Scientist: The target is an Mss4-like protein from Trichosporon asahii var. asahii, and the binder is an 86-residue miniprotein.

Target: MEGYSQADILAALQRQSAAPPPPAKQYKDLDQTDLHDGSENKVNTRKLYCPREGCRAVIVQPGTCELIEAKPDLLPREDGSPFAPTEGAYWVVRGGPMAFDNIGYSRAAPEPLHPDTPGNSDGAKHKFLICAECDLGPLGWAYDAPGGKGESYLAADRLKYSHP

Starting design: RRRRRRRRRRRRSGGDEIVVDVFDKGPGNSFFLWDGTKTVRLVELAARDDDPDEYSDEAREEFERLFDEAVRRDDDVEVRFRRVRQ

Here is the predicted structure of the unmutated complex.
């Protein structure tokens, strides 16, 4: 099988982006038993979507990430942001960018992370995560590591969720 | 009618760059690395023979090498990863 041309790639992305946004639920409307499988690892049972109305690009598939609790208010909010302070629930994504269906890493010159931020170690570099389709963010943060294998974290209340 | 109209134009004005996912070998997954200011790199990644929803070991190694190259050259790099699914 031959490789794809740039025109083929762009056409495939346009077909994907032109699909109607799927229906989605907000974090505040879901119980813990709706979010994860109840195991010790609390693995997501729903797709996680970009929260922007009209976008809803899939960020990760079911089975990809683990829910943890940590301090609230760990991500910045820019003026005009649609986001509230984070509520202290975060999805841990391992395996780097290839674990996502859709993710962007912001340019460097990031704001410092709160010292108590999960995974934050002395000297760790990080980038904020955005939706690669529509640039909405920060949805979370990721640590820089060889091969892109640093852990990534997504704020659960900054995402929307698929129906069962 | 729904499209990513204005942000794609902004990204193009910052250079020749766009993050684009590509199909590999049929219904598998691909990605496109963009270093923010320099080049758009088209990377076709093979799926596993026994699981089209998983990248092969070779594809993972290739991605990791390219990701490290892109990220380590310049801390002013944006990287975008998009998977196209059937």
């Amino acid at each position: 099988m031959e490789g794809y041309s740039q025109a083929d790639i762009l056409a495939a992305l346009q077909r994907q982006s032109a699909a109607p946004p799927p229906p989605a639920k907000q974090y505040k409307d879901l119980d813990q038993t709706d979010l994860h499988d109840g195991s010790e690892n609390k693995v997501n049972t729903r797709k996680l979507y970009c929260p922007r109305e009209g976008c809803r690009a899939v960020i990760v598939q079911p089975g990809t990430c683990e829910l943890i609790e940590a301090k609230p208010d760990l991500l910045p909010r820019e003026d005009g942001s649609p986001f509230a302070p984070t509520e202290g629930a975060y999805w841990v994504v391992r395996g780097g960018p290839m674990a996502f269906d859709n993710i962007g890493y912001s340019r460097a010159a990031p704001e410092p992370l709160h010292p108590d931020t999960p995974g934050n170690s002395d000297g760790a570099k990080h980038k904020f995560l955005i939706c690669a389709e529509c640039d909405l963010g920060p949805l979370g943060w990721a640590y820089d590591a060889p091969g892109g294998k640093g852990e990534s974290y997504l704020a659960a209340d900054r995402l929307k969720y698929s129906h069962p | 009618r729904r499209r990513r109209r204005r942000r794609r134009r902004r990204r193009r004005s910052g250079g020749d760059e766009i993050v684009v996912d590509v199909f590999d070998k049929g219904p598998g997954n691909s990605f496109f690395l963009w270093d923010g200011t320099k080049t758009v790199r088209l990377v076709e990644l093979a799926a596993r023979d026994d699981d089209p929803d998983e990248y092969s070991d070779e594809a993972r190694e290739e991605f990791e090498r390219l990701f490290d190259e892109a990220v380590r050259r310049d801390d002013d790099v944006e990287v975008r990863f998009r998977r196209v699914r059937q």

How does the binder sit?

Colleague: Its fourth strand pairs with a target strand, through backbone hydrogen bonds from binder V79 and F81 to target Y105 and I103. Binder F63, F67 and F81 cover a hydrophobic patch formed by target P97, M98 and F100, while binder R80, R82, R83 and R85 form salt bridges with target D135, E133 and D101. None of these binders has been made or assayed, so all structures and outcomes are predictions.

Scientist: What does R4L+R7W+V84S do?

Colleague: The predicted effect is negative. In the first strand, binder R7 originally hydrogen-bonds to the backbone of target E133, while R4 and the fourth strand's V84 only graze the target. The variant has no reliable pose, so the cause is unclear.

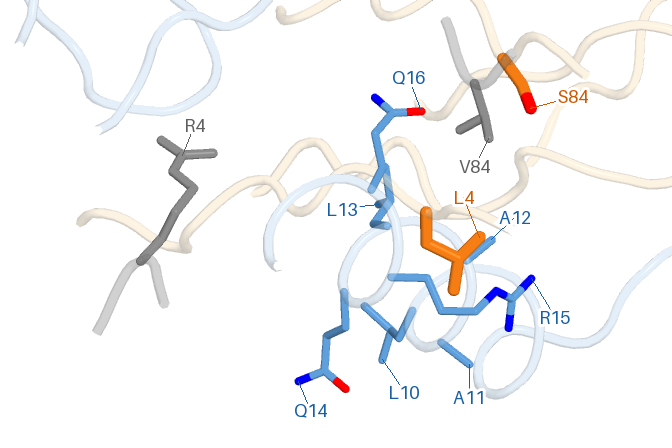
R4L and V84S overlaid on the earlier pose near target L13 and Q16, with old side chains gray, new ones orange and target residues blue. Here and below, any dashes link polar atoms that lie close in one sampled model; only those that persist from model to model count as bonds in the text.

Scientist: And V71Q+V79F?

Colleague: It ranks about the same. Binder Q71, in the helix, gains a hydrogen bond to target D144. Binder F79 keeps the strand pairing and adds packing against target Y105, so a ring fits there without evident benefit.

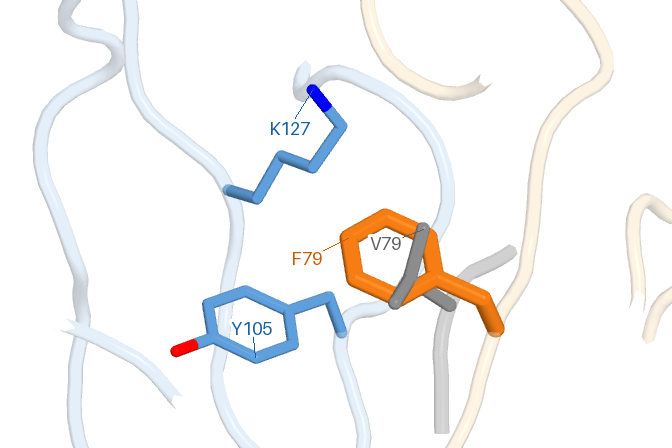
V79F with target Y105 and K127.

Scientist: What about D21N+E64I?

Colleague: The predicted effect is neutral. Binder N21, in the second strand, settles against target L13. In the helix, I64 still touches target G147 but cannot keep the glutamate's salt bridge to target K149, suggesting that the bridge is dispensable.

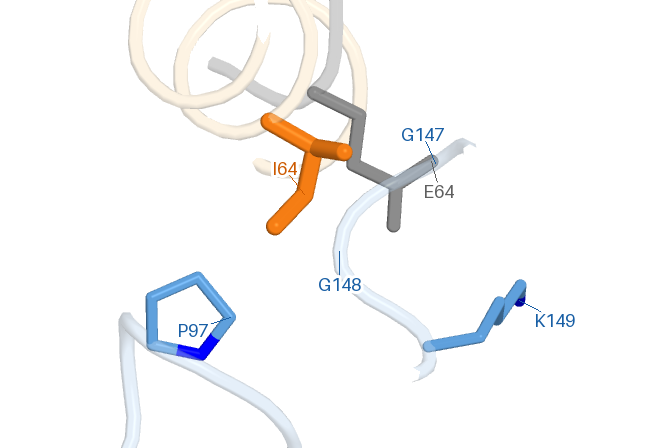
E64I with target G147 and K149.

Scientist: How does R4H+K25V+V79Q fare?

Colleague: It brings a large predicted loss, with no trustworthy pose. Binder R4 and the second strand's K25 have little or no target contact beforehand, whereas V79 pairs with target Y105. Glutamine may support that strand less well than valine or phenylalanine, but nothing isolates it.

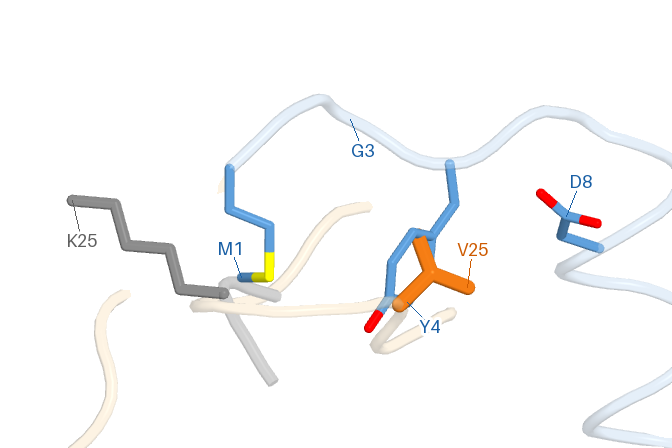
K25V overlaid on the earlier pose near target Y4 and D8.

Scientist: And R2A+F81L+R82L?

Colleague: It scores level with the working design, which is still the starting one. Binder position 2 stays off the target. L81 retains the backbone pairing and the packing on target P97 and F100, though it loses side-chain packing on I103. Binder L82 gives up the salt bridge to target E133 and rests on N102 and A132. A smaller hydrophobic residue seems adequate at 81.

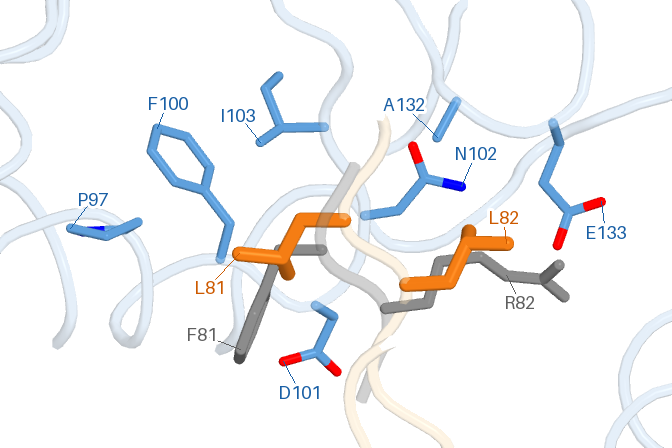
F81L and R82L with target P97, F100, A132 and E133.

Scientist: What happens with D24I+D75Y+F81W?

Colleague: It probably ranks worse, and its pose is uncertain. Binder D24, in the second strand, has no lasting contact to lose, but the loop residue D75 bonds to target A108 through its backbone, and F81 sits on the hydrophobic patch. Tryptophan might crowd that patch, though either companion could be responsible.

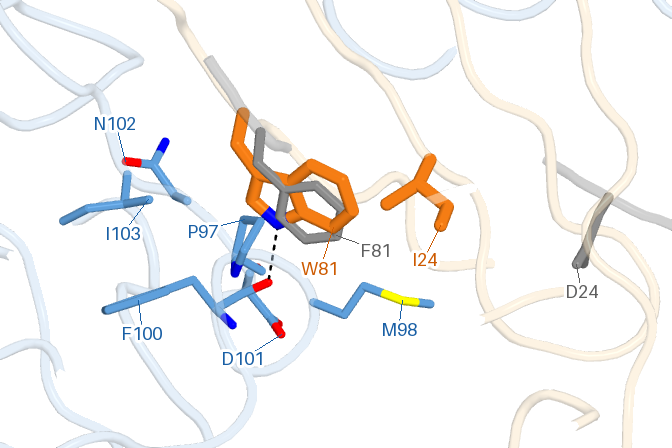
F81W and D24I with target P97, M98, F100 and I103.

Scientist: How about D24W+E44G+Y55M?

Colleague: There is no clear predicted change. Binder W24 reaches target M98, and M55, in a loop, packs on it as the tyrosine does. G44, in the third strand, gives up only a glancing contact with target Y4.

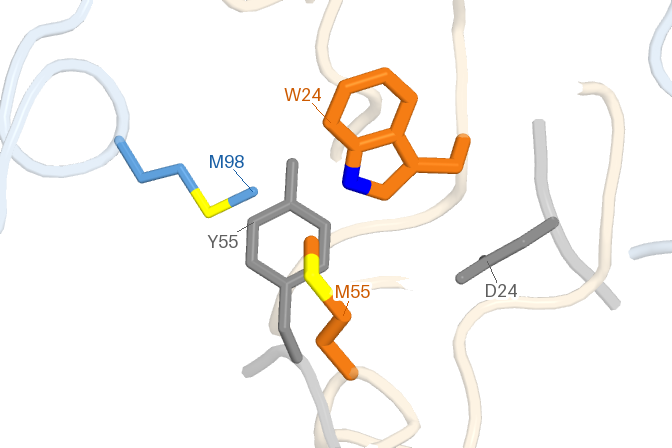
Y55M and D24W near target M98, with the old binder overlaid on the new pose.

Scientist: And R7Y+E64S?

Colleague: It ranks alongside the working design. Binder Y7 loses the arginine's contacts with target E133 and C134. Binder S64 trades the salt bridge to target K149 for a hydrogen bond to the backbone of G147. Neither original side chain looks essential.

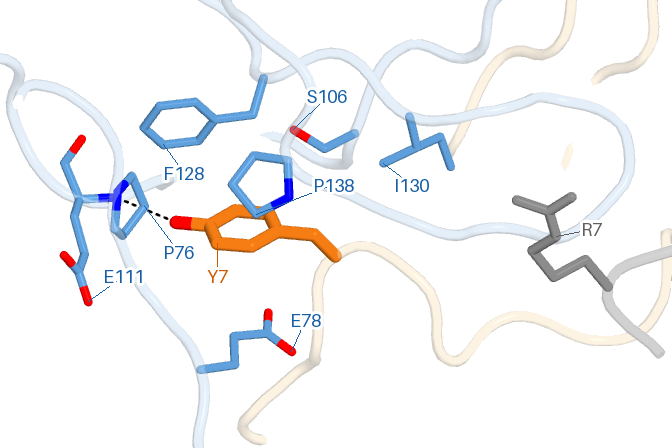
R7Y near target E78, F128 and P138, with the old binder overlaid on the new pose.

Scientist: What does R4Q+E44R give?

Colleague: Predicted binding is essentially unchanged. Binder Q4 stays clear of the target, while the long R44 side chain lies against target M1 and Y4. Packing on this end of the target brings no evident reward.

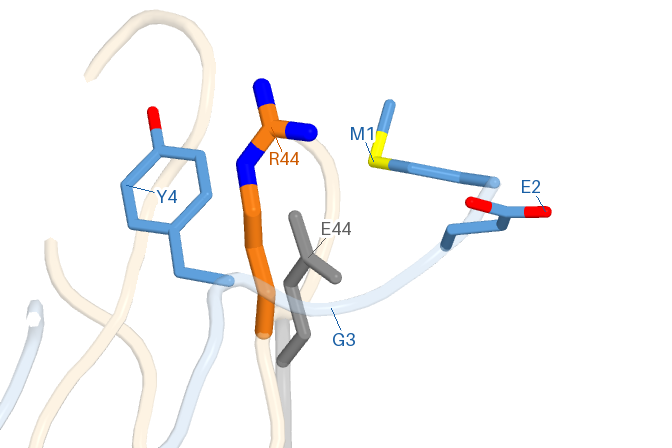
E44R with target M1 and Y4.

Scientist: And L42A+F67E?

Colleague: It scores about the same. Shortening binder L42, in the third strand, removes its contact with target I9. In the helix, E67 still lies against target P97 and now hydrogen-bonds to the backbone of M98, while neighboring helix contacts with G147 disappear. The new bond may help offset the missing ring.

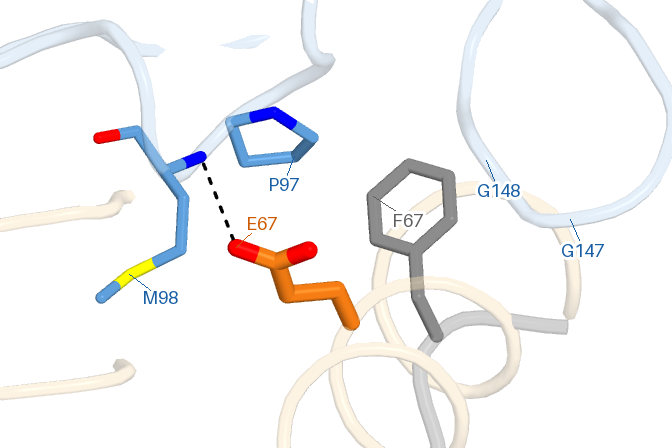
F67E with target P97, M98, G147 and G148.

Scientist: What about E64T+D76Y?

Colleague: It scores far below the working design and has no dependable pose. Beforehand, binder E64 pairs with target K149, and the backbone of loop residue D76 bonds to target R107. Since isoleucine and serine are tolerated at 64, I suspect D76Y, which removes a negative charge near that arginine, but threonine is not cleared.

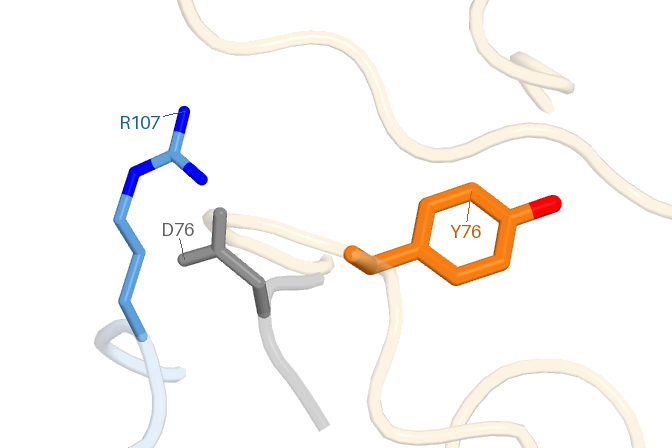
D76Y overlaid on the earlier pose beside target R107.

Scientist: And R7Y+D21G+G26E?

Colleague: The predicted effect is neutral. Binder Y7 again lets go of target E133 and C134, G21 loses a faint contact with target L13, and loop position 26 stays out of the interface.

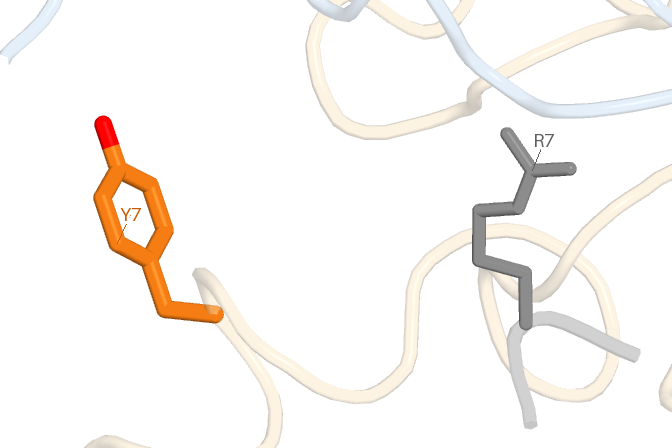
R7Y, with the old binder overlaid on the new pose and no target residue close enough to draw.

Scientist: How does L42E+R60E do?

Colleague: It is predicted to weaken binding, and no pose is convincing. Binder L42 originally packs on target I9, and the helix residue R60 on target M98. Alanine is tolerated at 42, so added negative charge beside hydrophobic surfaces is a likelier cause than losing the leucine.

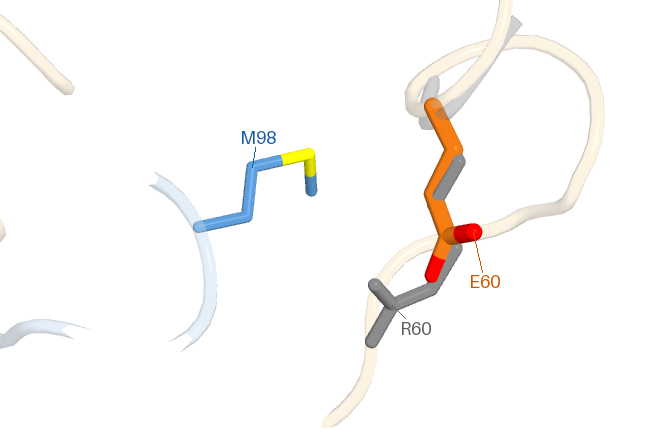
R60E with target M98.

Scientist: What does F32W+D75P do?

Colleague: It brings a predicted gain and becomes the working design. Binder W32, in a loop, reaches target L13, which the phenylalanine does not. Binder P75 has no backbone NH to donate, and the bond to target A108 gives way to one with K127 as the pose shifts. The larger ring or a stiffer loop could help, but their effects can't be separated.

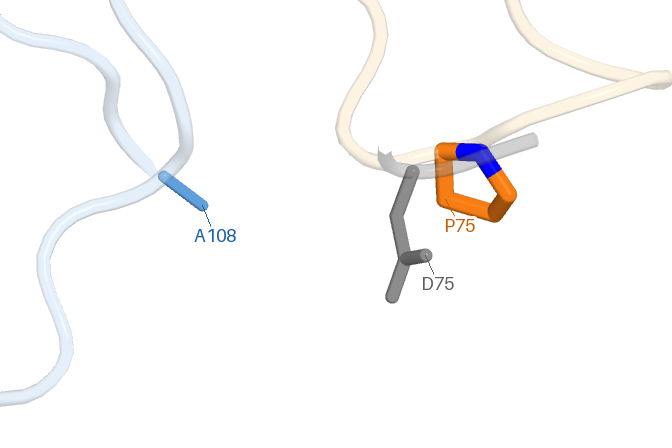
D75P with target A108.

Scientist: On that background, what about K25V+F31P+A46I?

Colleague: It ranks about equal and is not kept. Binder V25 and the loop's P31 make no lasting contact, while I46, in the third strand, packs on target I9 and L13. Binder W32 moves from target L13 to target E78 and P138, so contacts are rearranged without a net benefit.

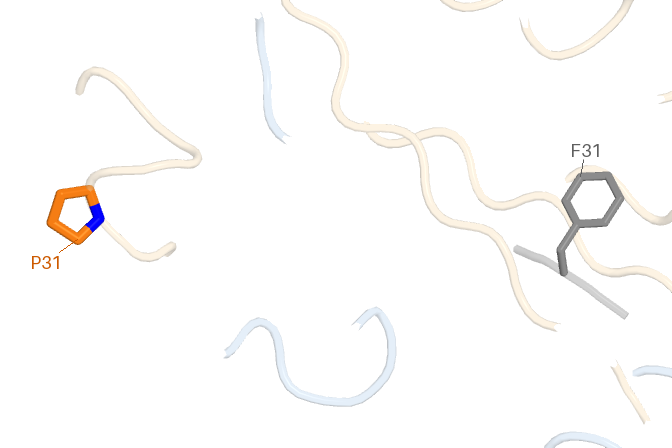
F31P, with the old binder overlaid on the new pose and no target residue within drawing range.

Scientist: And G14E+Y55M?

Colleague: It ranks worse. Binder E14, in a loop, stays off the target, and M55 still packs on target M98. The pose shifts, costing binder W32, R60 and P75 their contacts with target L13, M98 and K127. Y55M is tolerated in an earlier variant, so replacing a flexible glycine may be the trouble, though the background differs.

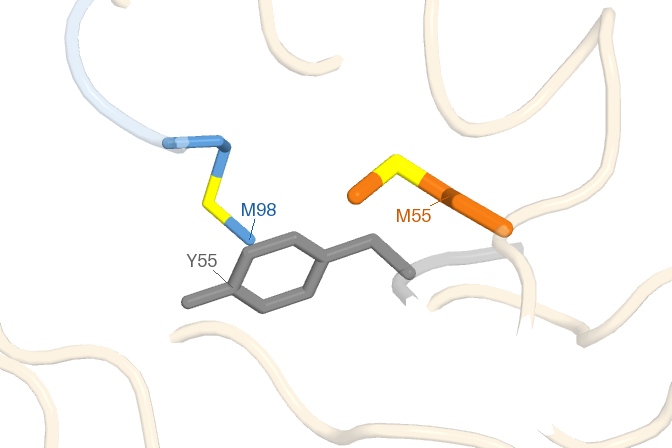
Y55M with target M98.

Scientist: What about R12I+F31P+A46I?

Colleague: The predicted effect is positive, and this becomes the working design. None of the new side chains holds the target steadily, so the effect seems indirect. In the shifted pose, binder K25 forms a salt bridge with target D135 and binder N29 contacts target C134 and L136, while contacts with target Y4, I9 and L13 are shed. Compared with K25V+F31P+A46I, the advantage could come from keeping the lysine, from R12I in the first strand, or both.

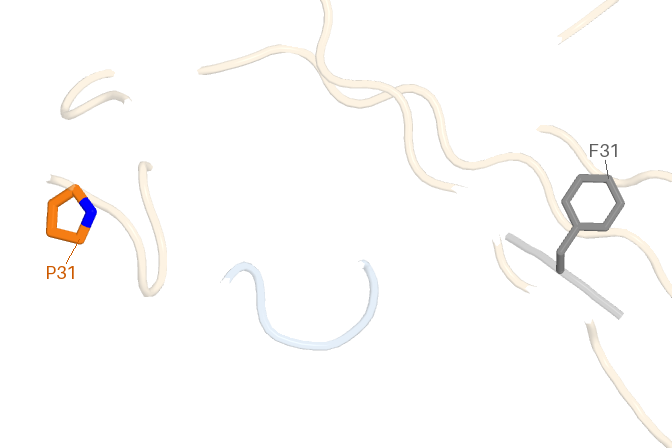
F31P, with the old binder overlaid on the new pose and no target residue near enough to show.

Scientist: And K38T+F63H+R72I?

Colleague: It scores about level and is not kept. Binder T38, in the third strand, loses a salt bridge to target D135, and H63 leaves target P97 and M98. In the helix, I72 trades a salt bridge with target D144 for packing that includes P97 and Y105, which may compensate.

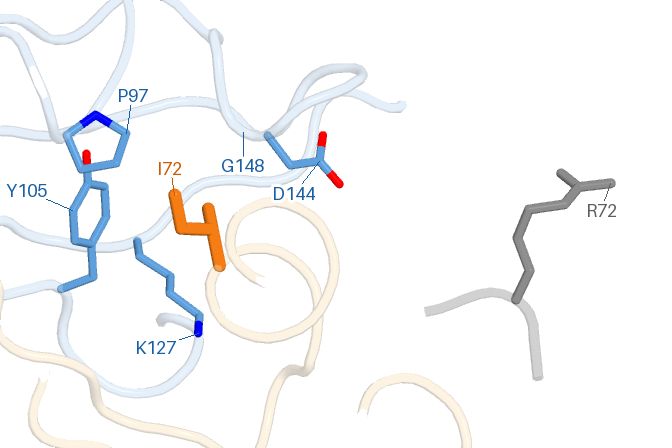
R72I with target P97, Y105, K127 and D144, with the old binder overlaid on the new pose.

Scientist: Which design comes out best?

Colleague: The one carrying R12I+F31P+F32W+A46I+D75P. It ranks far better than the start, and its predicted interface is confident.

Final design: RRRRRRRRRRRISGGDEIVVDVFDKGPGNSPWLWDGTKTVRLVELIARDDDPDEYSDEAREEFERLFDEAVRRDPDVEVRFRRVRQ

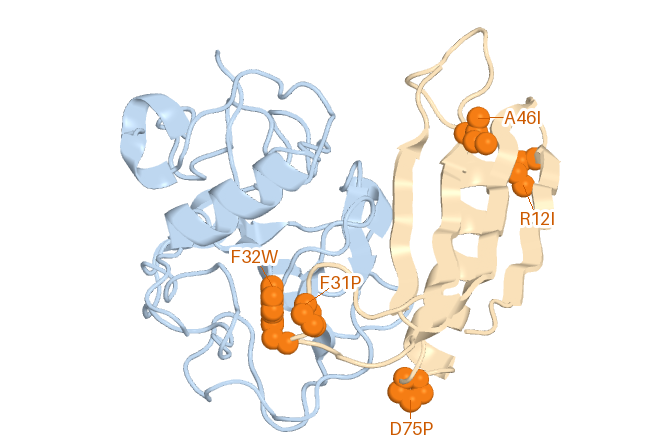
The final complex, with the target pale blue, the binder pale orange and side chains that differ from the start as orange spheres.

Scientist: So what does this target want from a binder?

Colleague: The predictions favor a strand that pairs with target Y105, I103 and D101 through binder positions 79, 81 and 83. Valine or phenylalanine suits 79, and phenylalanine or leucine suits 81. Binder F63, F67 and F81 cover the patch around target P97 and M98, though individual rings appear replaceable.

They also favor a second contact area, made by a binder loop. There W32 lies against target E78, G80, S81 and P82, L33 against target F128 and P138, and N29 and S30 hydrogen-bond to the target backbone. Proline at 75 accompanies a gain, and binder D76 pairs with target R107. Lysines and arginines complement target D101, E133 and D135, although several individual salt bridges can go at little predicted cost.

Extra packing on the target's N-terminal stretch is not reliably rewarded. The mutations to be wary of are V79Q, D76Y, glutamate at 14, 42 or 60, and possibly F81W, remembering that each appears only in combination with others.